Mutating a minibinder against a Vibrio helicase

The starting design is a 65-residue minibinder that lays its strands and loops across a loop-rich surface of a Vibrio helicase. The target sequence may represent just one domain of that protein.

Target: MRLQVGGLTKKHLLKHLSKKGVQLNAFAQQLFDDDKVECADEIQSFFLTIKTPFDFGLYFGATLGEMIEAASTQNLSPCPLVVAPYLRLQEIDLAKGEYLTVVSSPLSNDKAYPRGLYLRDLDDGFWLRGFRCSDDCIFPPSKKFVFVSEIAKEC

Starting design: EETTTFTVRLKAKIVDEETDKPVEKTITITITREGDELTIEVEVEGKKNTAKVTLDYEDALARLQ

In silico complex, binder last:
């Protein structure tokens, strides 16, 4: 999947999410309030790949660290955190009870600080949610994770 | 051919879908073998994740070397 990211300020990005009826939980709000979460002026294209623990042969589930390590052996890397809101704007349909977790590098070593963002569709609308995660948290083997497979080069 | 089923229950930290925080939960793993095919089912709080895996002894041995 190809995704264009950038060109919007954080304020404008959040406004677009709101106009599309996208809801944020408290952890997502905390991440967007953090100055370390930057929105680039430059538009950049990413090729995104969805993988599950099953796809990496981790049939019983995996930690995020295990997913990132397995992904790196296939030239897949964590996403910039800002990929999550741009991906949510694409109005991707998710099955009931399904997540789409955007794998990103942690902003903090504090386990109480939000680890990242995921997309979820509920009866009350579209969500972009943050979550807390210790290093030993297990994600079930069919949970979907978004990685960068390639950054498109403009000629 | 006769099927064989094995079930294990484990406790693990899982991000809770309502609170978005880690909570200890029970994971139930059921492995069913029928011939060279395994069906692996992982269940957490009634939600099931199922995969089928084909056993390949020659490939497995090659990967160990």
């Amino acid at each position: 999947m190809r995704l264009q990211v950038g060109g919007l300020t954080k304020k404008h990005l959040l406004k677009h999410l709101s106009k599309k009826g996208v809801q944020l939980n408290a952890f997502a709000q905390q991440l967007f309030d953090d100055d370390k979460v930057e929105c680039a002026d430059e538009i950049q294209s990413f090729f995104l790949t969805i993988k599950t623990p099953f796809d990496f042969g981790l049939y019983f589930g995996a930690t995020l660290g295990e997913m990132i390590e397995a992904a790196s052996t296939q030239n897949l890397s964590p996403c910039p955190l800002v990929v999550a809101p741009y991906l949510r704007l694409q109005e991707i349909d998710l099955a009931k009870g399904e997540y789409l977790t955007v794998v990103s590098s942690p902003l903090s070593n504090d386990k109480a600080y939000p680890r990242g963002l995921y997309l979820r569709d509920l009866d009350d609308g579209f969500w972009l949610r943050g979550f807390r995660c210790s290093d030993d948290c297990i994600f079930p083997p069919s949970k979907k994770f978004v990685f960068v497979s390639e950054i498109a080069k403009e000629c | 051919e006769e099927t064989t089923t094995f079930t294990v229950r484990l406790k693990a930290k899982i991000v809770d879908e309502e609170t978005d925080k880690p909570v200890e939960k029970t994971i139930t793993i059921t492995i069913t073998r029928e011939g060279d095919e395994l069906t692996i089912e992982v269940e957490v709080e009634g939600k099931k994740n199922t995969a089928k895996v084909t056993l390949d002894y020659e490939d497995a041995l090659a990967r160990l070397q």

At one end of the interface, the binder's Lys13, Glu17 and Asp20 form salt bridges with the target's Asp136, Arg120 and Arg129, respectively. At the other, the binder's Ile29, Ile31, Ile40, Ala51 and Val53 cover an aromatic patch made of the target's Phe54, Tyr59 and Phe60.

All structures and outcomes here are computer predictions, not measurements. Each round mutates the incumbent, the best binder so far, and is judged against it.

What does glutamate 45 to lysine do? The modelled interface deteriorates sharply, and no reliable pose emerges. The binder's Glu45 sits in a loop without lasting target contact, so the contacts do not explain the cost of reversing its charge.

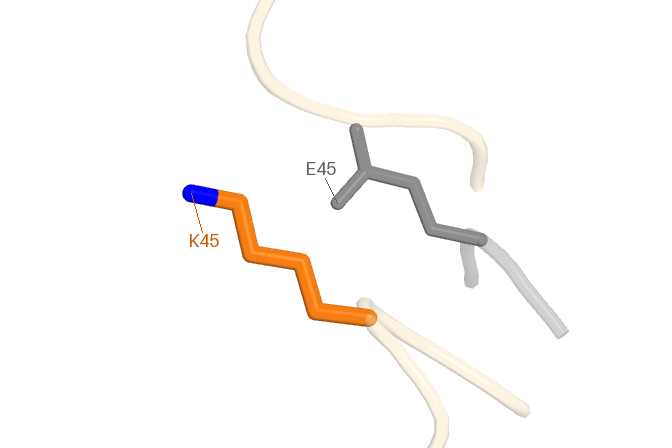
Glutamate 45 to lysine overlaid on the earlier pose, with no target residue near enough to draw; close-ups show old side chains gray, new ones orange and target residues blue. Here and below, any dashes link polar atoms that lie close in one sampled model; the description keeps to bonds found in a majority of the models.

How does glutamate 17 to leucine fare? Predicted binding is greatly reduced, leaving the pose uncertain. This loop glutamate hydrogen-bonds to the target's Tyr99 and forms salt bridges with its Arg120 and Lys143. Leucine's side chain can do neither, which probably explains the loss.

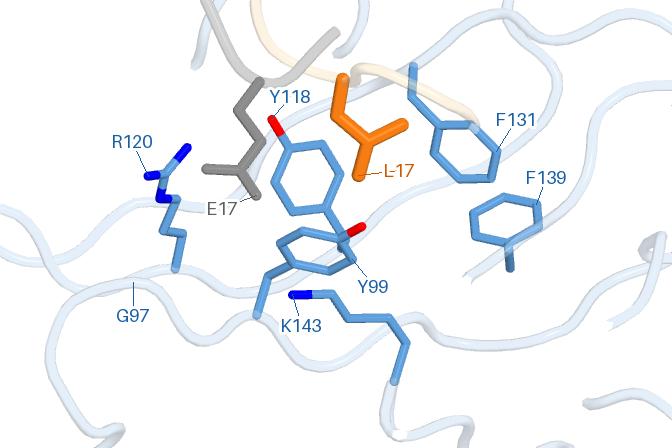
Glutamate 17 to leucine, with target residues including Tyr99, Arg120 and Lys143.

What comes of isoleucine 14 to valine together with threonine 54 to proline? The modelled interface is much worse, with no dependable placement. The binder's Ile14, in the first strand, only grazes the target's Ile138, and its loop residue Thr54 has no steady contact. Neither mutation can be singled out.

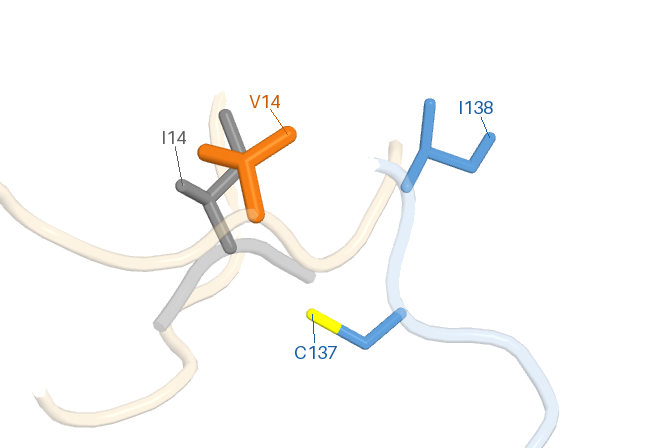
Isoleucine 14 to valine, with the target's Cys137 and Ile138.

What about asparagine 49 to phenylalanine together with threonine 54 to proline? Predicted binding is improved, and this becomes the incumbent. In the fourth strand, Phe49 keeps asparagine's packing against the target's Phe54, Pro141 and Ser142, giving up a hydrogen bond to Ser142. The binder's new Pro54 meets the target's Tyr59. Both rings plausibly suit these largely nonpolar surroundings, though their contributions cannot be separated.

Elsewhere, the binder's Ile27, Val53 and Arg63 gain contacts with the target's Ile138, Phe54 and Gly57, respectively, while Glu17 loses its hydrogen bond to the target's Tyr99.

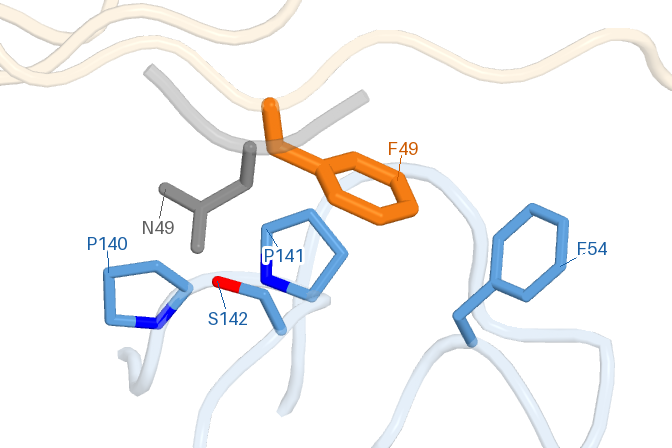
Asparagine 49 to phenylalanine, with the target's Phe54, Pro140, Pro141 and Ser142.

Where does lysine 52 to valine lead? To far weaker predicted binding and an unresolved pose. The binder's Lys52, in the fourth strand, merely brushes the target's Phe54, too little to account for the result.

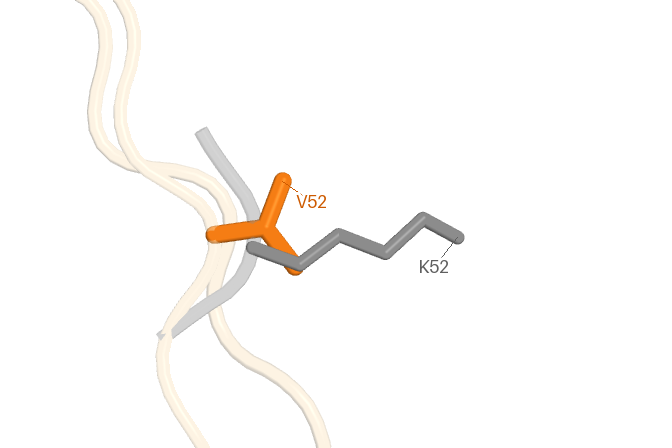
Lysine 52 to valine overlaid on the earlier pose, with no target residue near enough to draw.

What is the effect of isoleucine 29 to alanine? The modelled interface deteriorates badly, and the binder finds no convincing position. Ile29, in the second strand, rests against the target's Phe60, and alanine is probably too short to cover that ring.

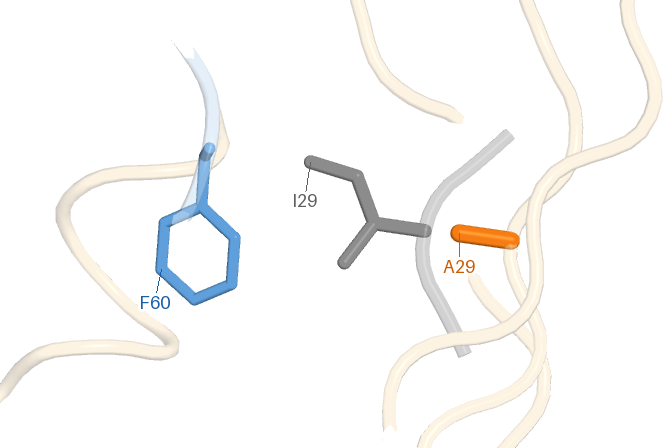
Isoleucine 29 to alanine overlaid on the earlier pose, with the target's Phe60.

How does phenylalanine 49 to valine compare? Predicted binding falls steeply, without a reliable pose. Valine is still hydrophobic, but it may lack the reach to span the target's Phe54, Pro141 and Ser142.

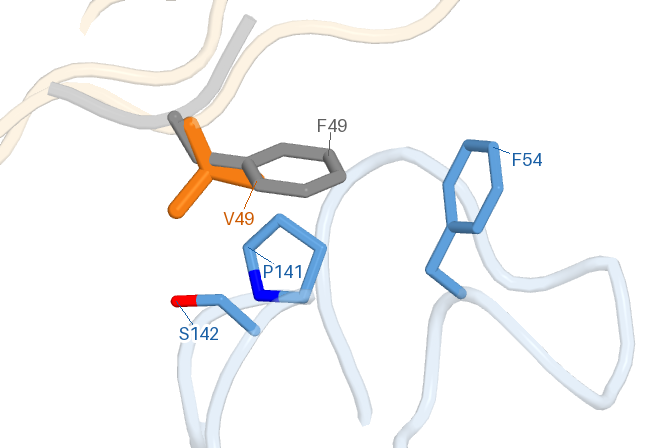
Phenylalanine 49 to valine overlaid on the earlier pose, with the target's Phe54, Pro141 and Ser142.

What follows from glutamate 17 to alanine with leucine 64 to methionine? The modelled interface worsens greatly, and the placement is uncertain. Alanine cannot keep the salt bridge to the target's Arg120, consistent with the earlier leucine result. However, the binder's helix residue Leu64 lies against the target's Phe60, so that mutation may also contribute.

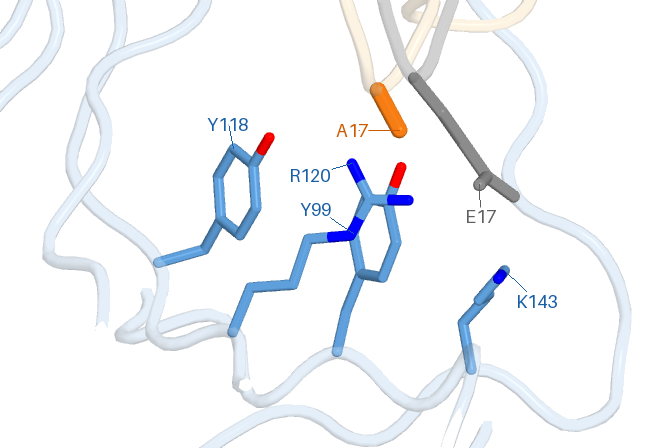
Glutamate 17 to alanine overlaid on the earlier pose, with the target's Tyr99, Tyr118, Arg120 and Lys143.

And phenylalanine 49 to glycine? Predicted binding is much reduced, with no trustworthy pose. Glycine leaves no side chain to lay against the target's Phe54 and Pro141, and it may loosen the strand as well.

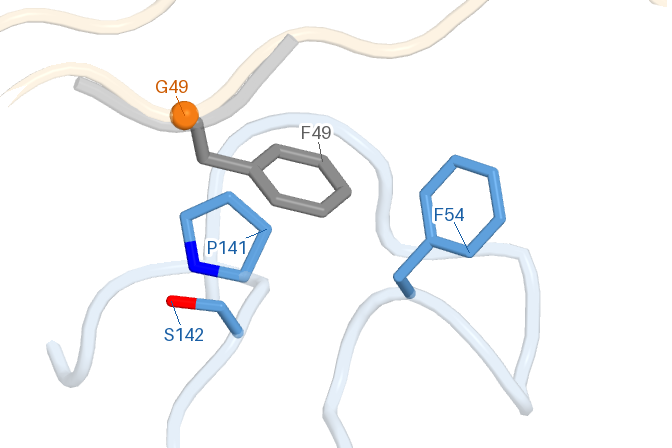
Phenylalanine 49 to glycine overlaid on the earlier pose, with the target's Phe54, Pro141 and Ser142.

What does isoleucine 31 to leucine bring? The modelled interface improves, giving a new incumbent. This second-strand residue contacts the target's Phe60 before and after, and the binder's Pro22 gains a contact with the target's Cys133. Leucine is the same size but branches farther from the backbone, which may fit the ring better.

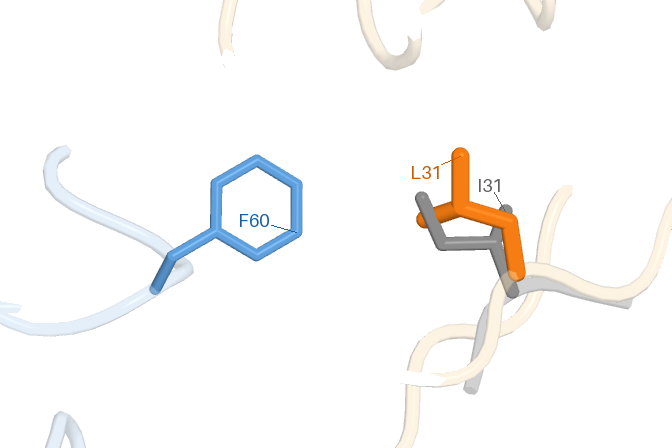
Isoleucine 31 to leucine, with the target's Phe60.

How does glutamate 17 to leucine fare in this incumbent? Predicted binding again drops sharply, and the pose is unresolved. Here the glutamate has no hydrogen bond to the target's Tyr99 but retains the salt bridge to Arg120, suggesting that the charge pairing is what matters.

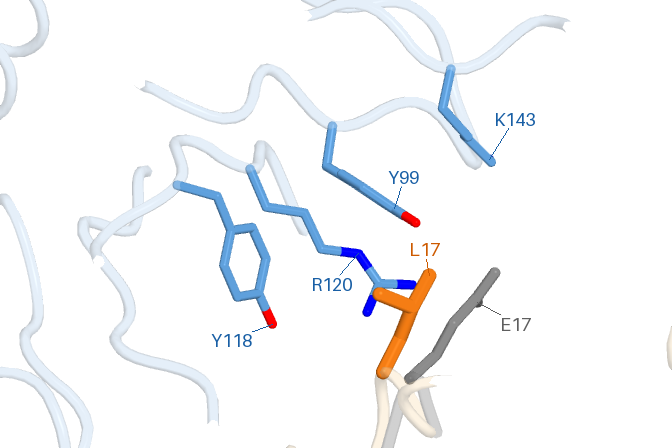
Glutamate 17 to leucine, with the target's Tyr99, Tyr118, Arg120 and Lys143.

What happens with lysine 21 to glutamine plus arginine 63 to tyrosine? The modelled interface deteriorates severely, leaving no credible placement. The binder's Lys21, in the second strand, lies against the target's Phe27 and Arg132. Its helix residue Arg63 hydrogen-bonds to the backbone of the target's Gly57 and touches Phe60. Glutamine should ease repulsion from Arg132, but any benefit seems outweighed by disturbance at one or both sites.

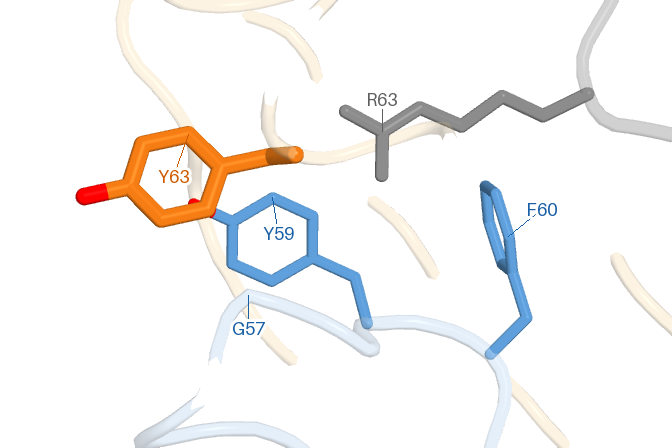
Arginine 63 to tyrosine overlaid on the earlier pose, with the target's Gly57, Tyr59 and Phe60.

What of leucine 31 to phenylalanine with leucine 55 to tryptophan? Predicted binding is greatly reduced. Phe31 still meets the target's Phe60, but Trp55, in a loop, loses leucine's contact with the target's Tyr59. The binder's Val42 and Pro22 also slip from the target's Phe60 and Cys133, respectively, and its Lys47 approaches the similarly charged target Arg120. Either larger ring could be shifting the fit.

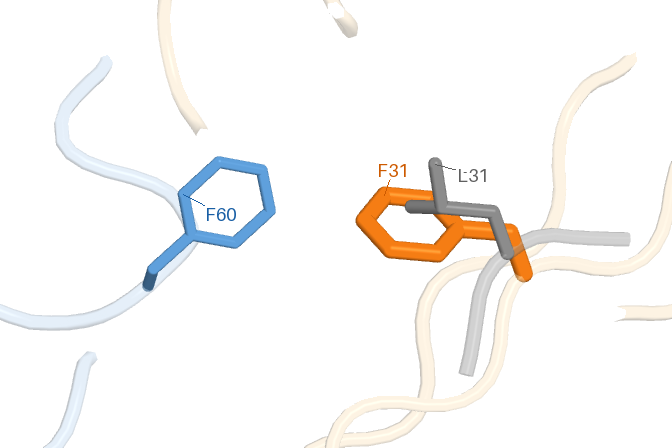
Leucine 31 to phenylalanine, with the target's Phe60.

What does glutamate 1 to glycine do? Predicted binding is improved, and the variant takes over as the incumbent. Neither residue at the binder's N-terminus steadily touches the target, so the contacts offer no explanation.

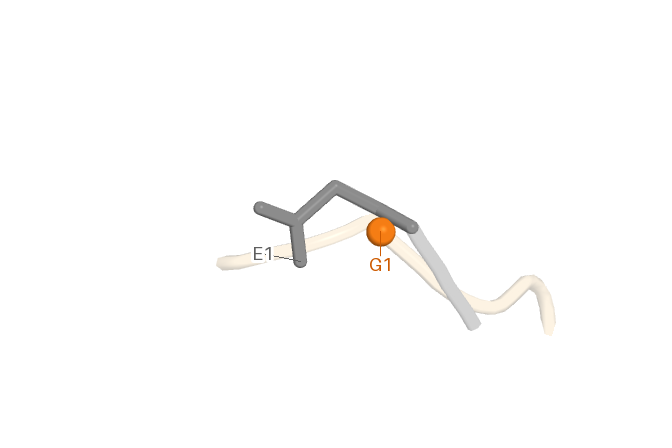
Glutamate 1 to glycine, with no target residue near enough to draw.

How does proline 22 to leucine turn out? The modelled interface is far poorer, and no dependable pose is found. The binder's Pro22, in the second strand, nestles against the target's Arg132 and Cys137. Its compact ring may also shape the backbone near Asp20 in a way leucine cannot.

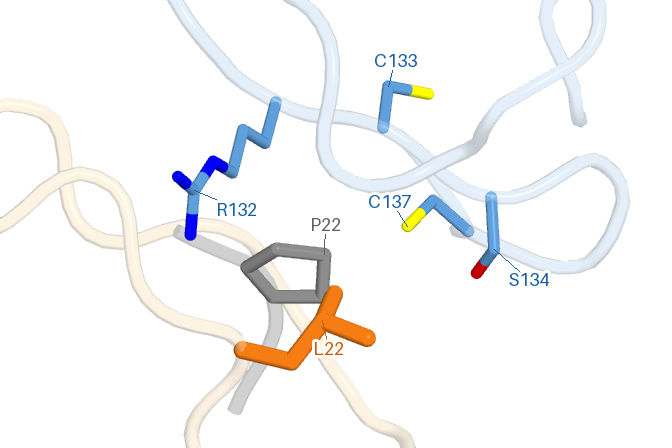
Proline 22 to leucine overlaid on the earlier pose, with the target's Arg132, Cys133, Ser134 and Cys137.

What results from lysine 13 to leucine with proline 54 to phenylalanine? Predicted binding drops a long way, with the pose in doubt. Leucine cannot keep Lys13's salt bridge from the first strand to the target's Asp136. Phenylalanine replaces a rigid loop residue resting on the target's Tyr59. Either could be responsible.

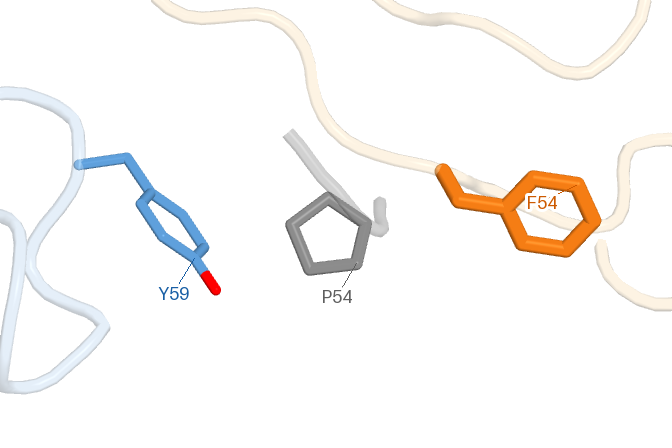
Proline 54 to phenylalanine overlaid on the earlier pose, with the target's Tyr59.

And phenylalanine 49 to tyrosine? The modelled interface deteriorates markedly. Tyr49 keeps the target's Pro141 but leaves its Phe54 and Ser142 for Pro140 and Lys143. The binder's Val53 also loses the target's Phe54, although Val15 gains its Cys137. The added hydroxyl may steer the ring off the aromatic patch, so size and aromaticity alone seem insufficient.

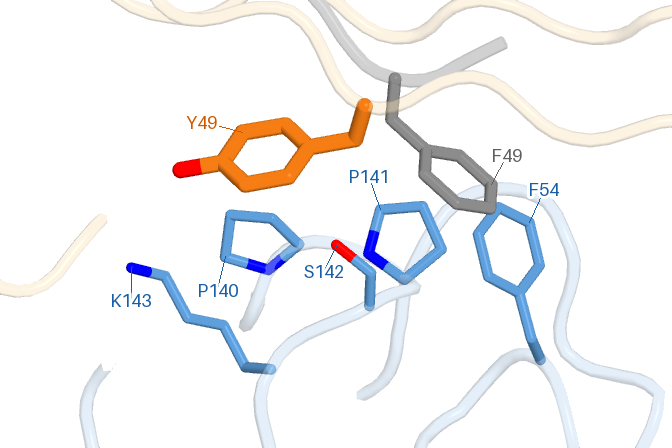
Phenylalanine 49 to tyrosine, with the target's Phe54, Pro140, Pro141, Ser142 and Lys143.

The best design overall carries glutamate 1 to glycine, isoleucine 31 to leucine, asparagine 49 to phenylalanine and threonine 54 to proline. Its predicted binding is far better than the starting design's, and its interface is modelled with confidence.

Final design: GETTTFTVRLKAKIVDEETDKPVEKTITITLTREGDELTIEVEVEGKKFTAKVPLDYEDALARLQ

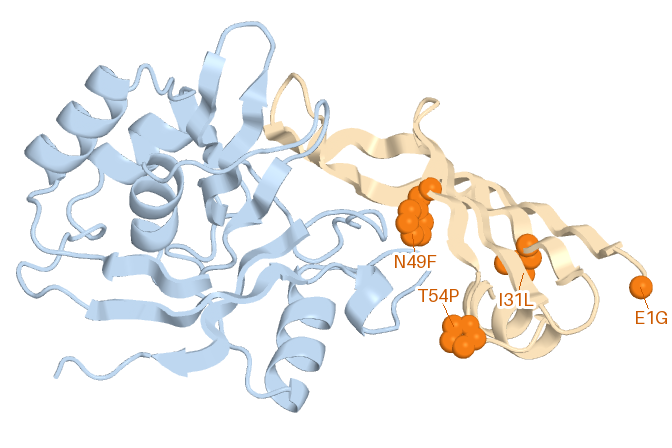
The final complex, with the target pale blue, the binder pale orange and side chains that differ from the start as orange spheres.

The predictions favor a binder that matches the target's charges at one end. Glutamate at binder position 17, facing the target's Arg120 and Lys143, has the clearest support, and proline is preferred to leucine at 22. The binder's Lys13 pairs with the target's Asp136, and its Asp20 with the target's Arg129, though neither is tested alone.

At the other end, they favor closely fitted nonpolar side chains: isoleucine at 29 and leucine at 31 against the target's Phe60, and phenylalanine at 49 against its Phe54 and Pro141. The binder's Pro54 and Leu55 cover the target's Tyr59, with evidence only from paired mutations. The changes to avoid are hydrophobic replacements at 17, shrinking 29 or 49, and adding a hydroxyl to the ring at 49. Glu45 and Lys52 are also best kept, despite having little or no contact with the target.